Mutational analysis of a minibinder against a bacterial Mrr-like domain protein

The binder covers a largely helical surface of its target, a bacterial restriction system protein containing an Mrr-like N-terminal domain. The first helix of this 67-residue minibinder lies on a patch rich in leucine and valine, the second crosses aromatic and charged side chains, and the third, with its acidic tail, meets several lysines.

Target sequence: MMSYTRKYIEGKKYSQDDLIPVIVLILGVSGGRAHKKYVEEKVYDLFRNEFSKDLYHKKVANYNVPRWKHDIAWAKERAKQIHNYMKSAKESGRGTWELSSKGKEYFEQLLDELKKLKNDDRTIHSSRRSETVPLISDDRR

Starting binder sequence: QADYSDVFESADDLLRYFVRNGLGGLAPHVPSSELYAKLDARAHAKIARSGDNDIDVLDLDDDDDLQ

Folding the sequences together gives this model.
């Protein structure tokens, strides 16, 4: 079974990996870098309705942290080690998370997709689209 | 820098818009389960060496505290 993270975040909508673009966006709008605690607090605030549940405040069996923090830590580590979106701690400084050049490119792609989605919402208001479910369209990147 | 203020009123507006409209639909490339397992094993070993099961050690480079 995938970790508790997928089960808790969305009941089949969200996973730990879904936090990767959230972390990248937070860093990107913060000038490309921010303190770890700031990013954790921003993610918590964005998911407050889910993360405030008791289950997310219990410690994960193998770690000395609550589940909400565990999920953010793993998303960041995958962003860094698998996707190369983040600089090393030596480059950014301990306690500071910073986008690499690849991470900045991904941020710009996310921003471009969000602007397209926002503009399509304005266009959809003026014209009827197919009943196709918008959440599963590749056009929503 | 790319300026989001022409479409979004603030950084918080942008972030909330993503969570509502982009989350789950803008997934990064999903790596193999083998790569995830390899990362997980490496990360668990790093945490175990901390002695306190402190997940915050993942923020350190592998070489920063290995003396």
């Amino acid at each position: 079974m995938m970790s508790y993270t997928r089960k808790y975040i969305e009941g089949k909508k969200y996973s730990q990996d879904d936090l990767i673009p959230v972390i990248v966006l937070i860093l990107g709008v913060s000038g490309g870098r921010a303190h770890k605690k700031y990013v954790e607090e921003k993610v918590y605030d964005l998911f407050r309705n889910e993360f405030s549940k008791d289950l997310y405040h219990k410690k994960v069996a193998n770690y000395n942290v609550p589940r909400w923090k565990h999920d953010i830590a793993w998303a960041k580590e995958r962003a860094k080690q698998i996707h190369n979106y983040m600089k090393s701690a030596k480059e950014s400084g301990r306690g500071t998370w910073e986008l690499s050049s690849k991470g900045k490119e991904y941020f710009e792609q996310l921003l471009d997709e969000l602007k397209k989605l926002k503009n399509d919402d304005r266009t959809i208001h003026s014209s009827r689209r197919s009943e196709t479910v918008p959440l599963i369209s590749d056009d929503r990147r | 820098q790319a300026d989001y203020s022409d479409v979004f009123e603030s950084a918080d507006d942008l972030l909330r818009y993503f969570v509502r409209n982009g989350l789950g639909g803008l997934a990064p490339h999903v790596p193999s389960s083998e790569l995830y397992a390899k990362l997980d094993a490496r990360a668990h070993a790093k945490i175990a060496r901390s002695g306190d099961n402190d997940i915050d050690v993942l923020d350190l480079d592998d070489d920063d505290d290995l003396q």

All structures and outcomes are computed, so each change in binding is a prediction rather than a measurement. Each trial mutates the best binder so far, called the parent sequence, and is ranked against it.

1. A43M, in the second helix, ranks better. Alanine reaches only target Trp74, whereas methionine also lies against Glu77, and binder Asp40 gains a hydrogen bond to the same tryptophan. The longer, flexible side chain probably covers this surface more fully. The mutation is carried forward.

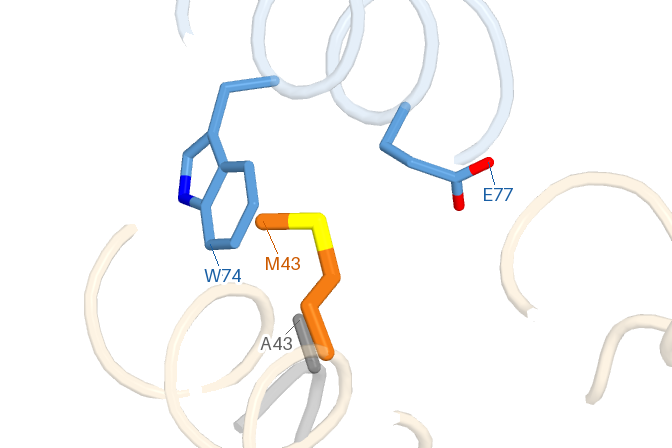
A43M beside target Trp74 and Glu77, with the old side chain gray, the new one orange and target residues blue. Dashes in these pictures mark polar contacts in a single prediction; the discussion ignores those that don't recur across predictions.

2. N21M, in the first helix, leaves the ranking about the same. Asparagine rests on target Arg6, while methionine only grazes target Leu117 and Asp121, apparently burying little of its nonpolar surface. The parent sequence stands.

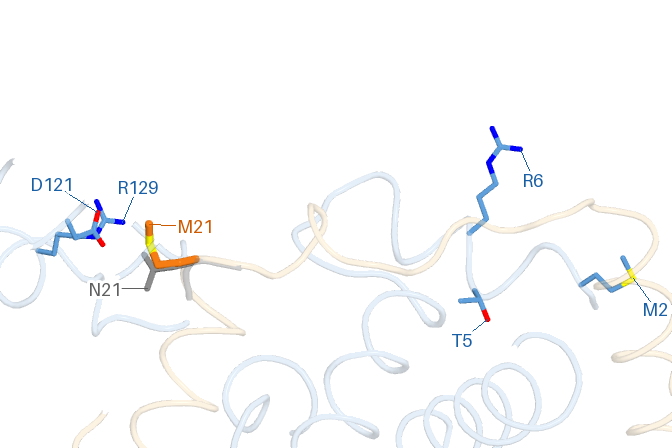
N21M with target Thr5, Arg6 and Asp121.

3. Together, L14F in the first helix and L23Y and P28I in the following loop rank worse and are dropped. Phe14 adds contacts with target Phe107 and Leu111. However, Tyr23 gives up target Ile9, Tyr14 and Phe47 while hydrogen bonding to the Asp18 backbone, and Ile28 trades target His83, Tyr85 and Tyr106 for Pro21. Lost loop packing may outweigh the gains, although no mutation is isolated.

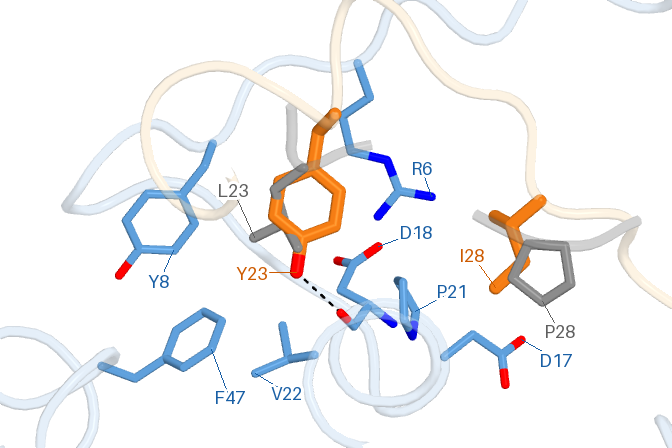
L23Y and P28I near target Asp18, Pro21 and Phe47.

4. The loop mutation L26T ranks level with the parent sequence and is not kept. Side-chain contact moves from target Glu113 to Leu110, while the binder's backbone keeps its hydrogen bond to target Tyr106, which may explain the tolerance.

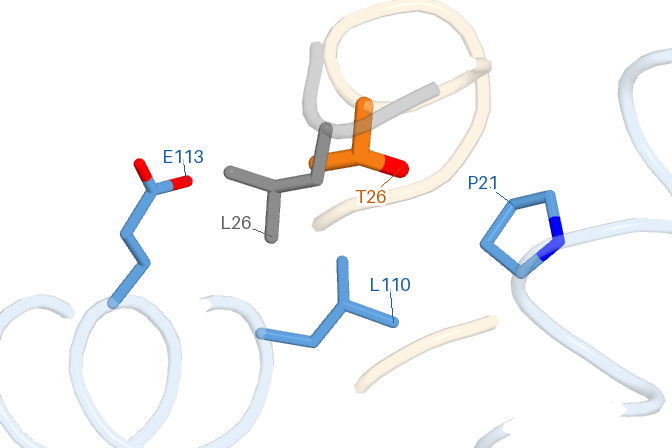
L26T with target Pro21, Leu110 and Glu113.

5. L15D, in the first helix, ranks far worse and is discarded. Leucine nestles against target Leu25, Ile26 and Leu46, but aspartate retains only a faint contact with the last. The likely cost is both lost packing and a carboxylate placed where nonpolar neighbours cannot replace the water around it.

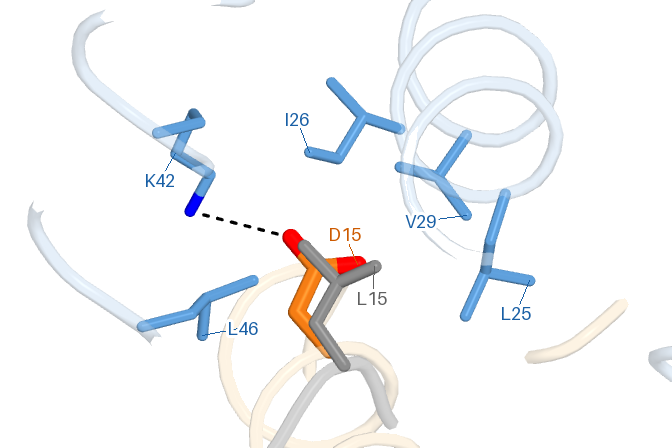
L15D among target Leu25, Ile26 and Leu46.

6. With D12T and R16M in the first helix and L23Y in the loop, the design ranks worse. Thr12 loses the salt bridge to target Lys42, although Met16 settles onto target Leu46. Tyr23 again abandons target Ile9, Tyr14 and Phe47, which casts suspicion on it without separating its effect from the others. None is retained.

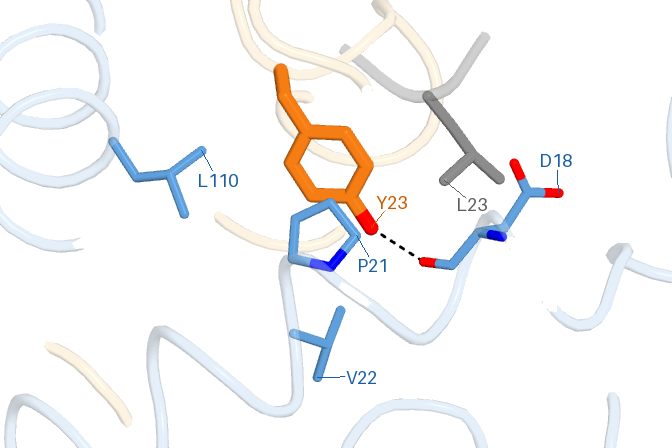
L23Y near target Asp18, Pro21 and Val22, with the old binder laid onto the new pose.

7. R16L, D40E and L58E, one in each helix, rank far worse and are set aside. Leu16 makes fuller contact with target Leu46. Glu40 keeps the salt bridge to target Arg78 but loses the hydrogen bond to Trp74, and Glu58 leaves target Glu77 to hydrogen bond with Trp97. Repulsion between these last two glutamates is a plausible contributor.

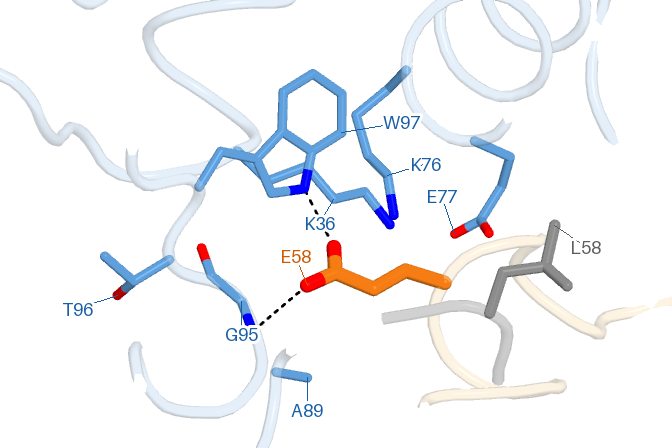
L58E with target Lys76, Glu77 and Trp97.

8. The combination of R42Q in the second helix, L58I in the third and D63E in the tail ranks worse. Position 42 has no stable partner before or after. Ile58 exchanges packing on target Glu77 for a backbone hydrogen bond to Lys76, and Glu63 loses the aspartate's salt bridge to target Lys80 and hydrogen bond to Gln81. Shape and reach may therefore matter even when chemistry is conserved. The parent sequence is unchanged.

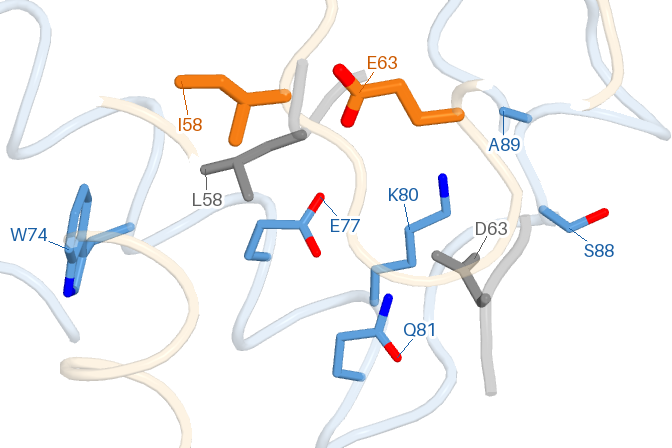
L58I and D63E near target Glu77, Lys80 and Gln81.

9. G22H in the first helix, L60E in the third and D61E just beyond it rank better. Glycine scarcely reaches target Leu117, whereas histidine lies against both Leu114 and Leu117. Glu60 keeps the contact with target Arg94, and position 61 loses a marginal one with target Ala89. Elsewhere, binder Leu26 gains target Leu114, while binder Asp40 loses its salt bridge. The histidine's added packing is a reasonable explanation, but the credit cannot be divided. All three join A43M in the parent sequence.

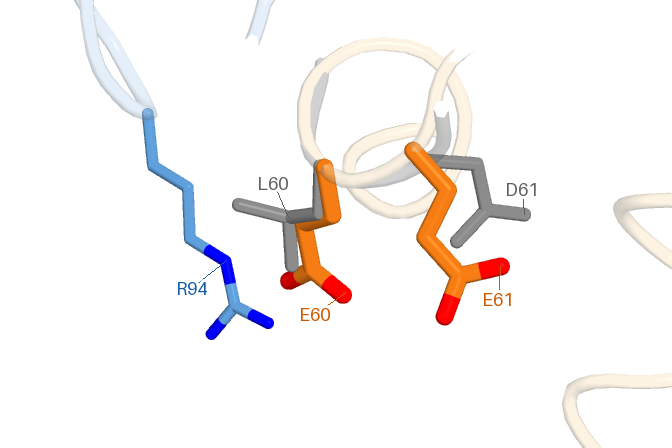
L60E and D61E beside target Arg94.

10. D3R, in the N-terminal loop, makes no appreciable difference and is not adopted. Aspartate pairs with target Lys115, whereas arginine forms salt bridges with target Glu108 and Asp112 but brings a positive charge close to that lysine. These effects may cancel.

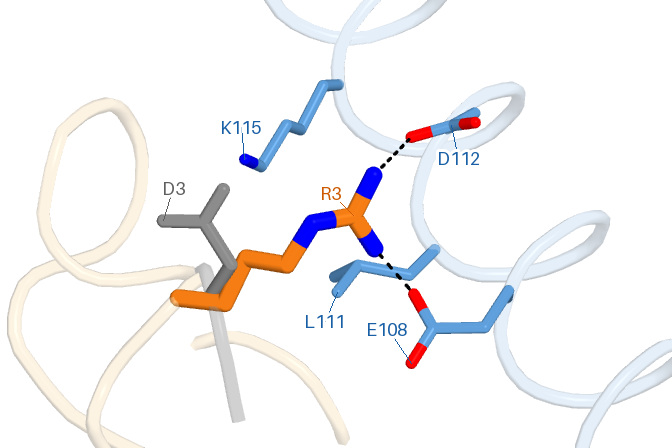
D3R with target Glu108, Asp112 and Lys115.

11. After I55V, in the third helix, the ranking is essentially unchanged. Valine preserves the contacts with target Val65 and Ala73 and adds Lys69, so the smaller branched side chain appears sufficient. Isoleucine stays.

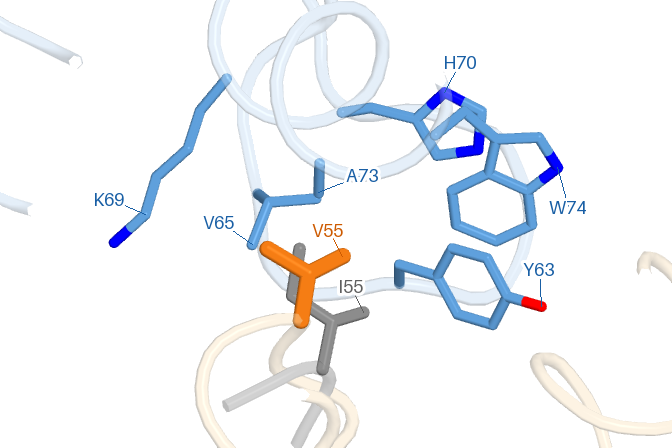
I55V among target Val65, Lys69 and Ala73.

12. N53G, in the loop before the third helix, ranks about the same and is not kept. Packing against target Tyr63 gives way to a hydrogen bond between the glycine backbone and that of target Asn64, seemingly an even exchange.

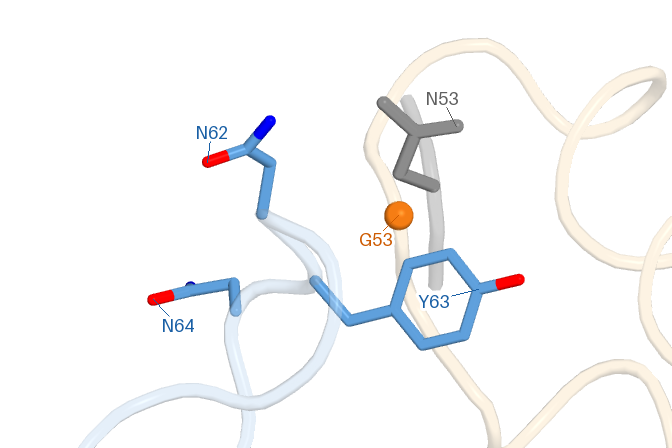
N53G beside target Asn62, Tyr63 and Asn64.

13. The second-helix mutation H44D is neutral in rank. Aspartate loses the histidine's packing against target Tyr63 and Trp74 but still hydrogen bonds to the tyrosine, suggesting that the ring is dispensable. Histidine remains in the parent sequence.

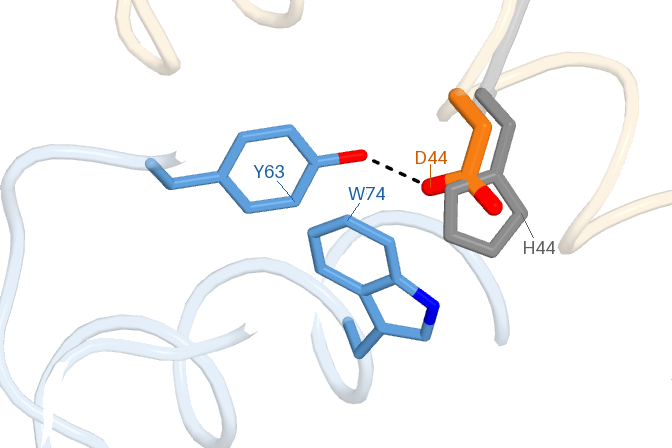
H44D with target Tyr63 and Trp74.

14. P31A, in the loop before the second helix, ranks on a par with the parent sequence and is not carried forward. Both residues rest on target Ile82, a contact that does not seem to need proline's rigidity.

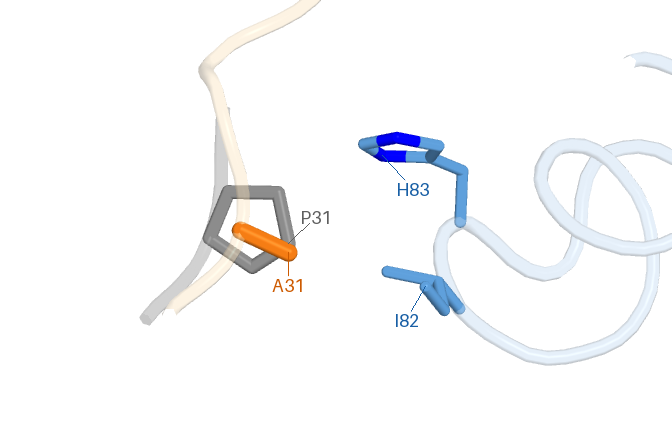
P31A near target Ile82 and His83.

15. R42M and M43Y in the second helix, with L58E in the third, rank far worse and are rejected. Met42 loses a hydrogen bond to target Gln81, Tyr43 leaves target Glu77 and only brushes Trp74, and Glu58 has no lasting contact. The binder shifts, and its Asp40 and His44 lose their hydrogen bonds. A rigid ring may fit poorly where methionine can bend, but L58E also appears in trial 7 and could contribute to both declines.

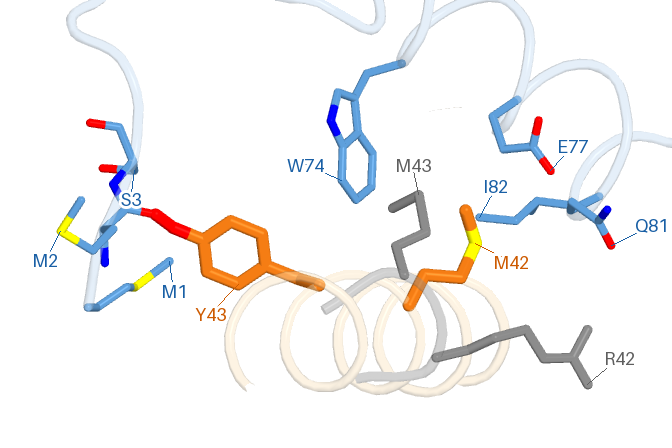
M43Y and R42M near target Trp74, Glu77 and Gln81, with the old binder laid onto the new pose.

16. R20M, in the first helix, yields about the same rank and is not retained. Glancing contacts with target Tyr8 and Ile9 are replaced by packing on Thr5, which apparently adds little.

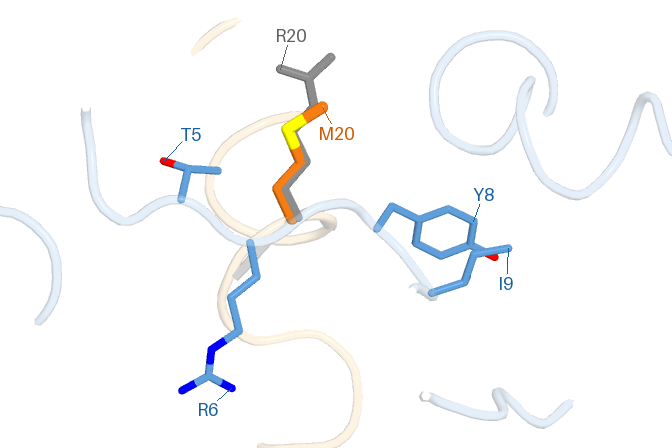
R20M with target Thr5, Tyr8 and Ile9.

The best design comes from trial 9 and carries G22H, A43M, L60E and D61E. It ranks far better than the start, and its interface is predicted with confidence.

Final binder sequence: QADYSDVFESADDLLRYFVRNHLGGLAPHVPSSELYAKLDARMHAKIARSGDNDIDVLDEEDDDDLQ

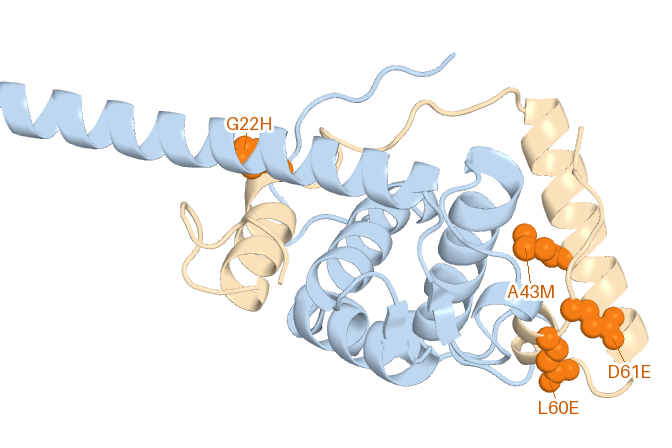
The final complex, with the target pale blue, the binder pale orange and the side chains changed from the start as orange spheres.

The predictions favor a nonpolar face on the first helix, most clearly Leu15 against target Leu25, Ile26 and Leu46, with binder Phe18 and Val19 alongside. On the second helix they favor methionine over alanine at position 43, spanning target Trp74 and Glu77. His22, Glu60 and Glu61 are supported only as a group. Binder aspartates 6, 12, 56, 59 and 62 pair with target lysines in the model, though none is tested alone.

Binder positions 3, 20, 21, 26, 31, 44, 53 and 55 each tolerate the one substitution tried, without predicted gain. The clearest thing to avoid is an acidic residue at position 15. Less directly, the combined trials favor keeping Leu23, Pro28, Asp40, Leu58 and Asp63, and avoiding tyrosine at 23 or 43 and glutamate at 58.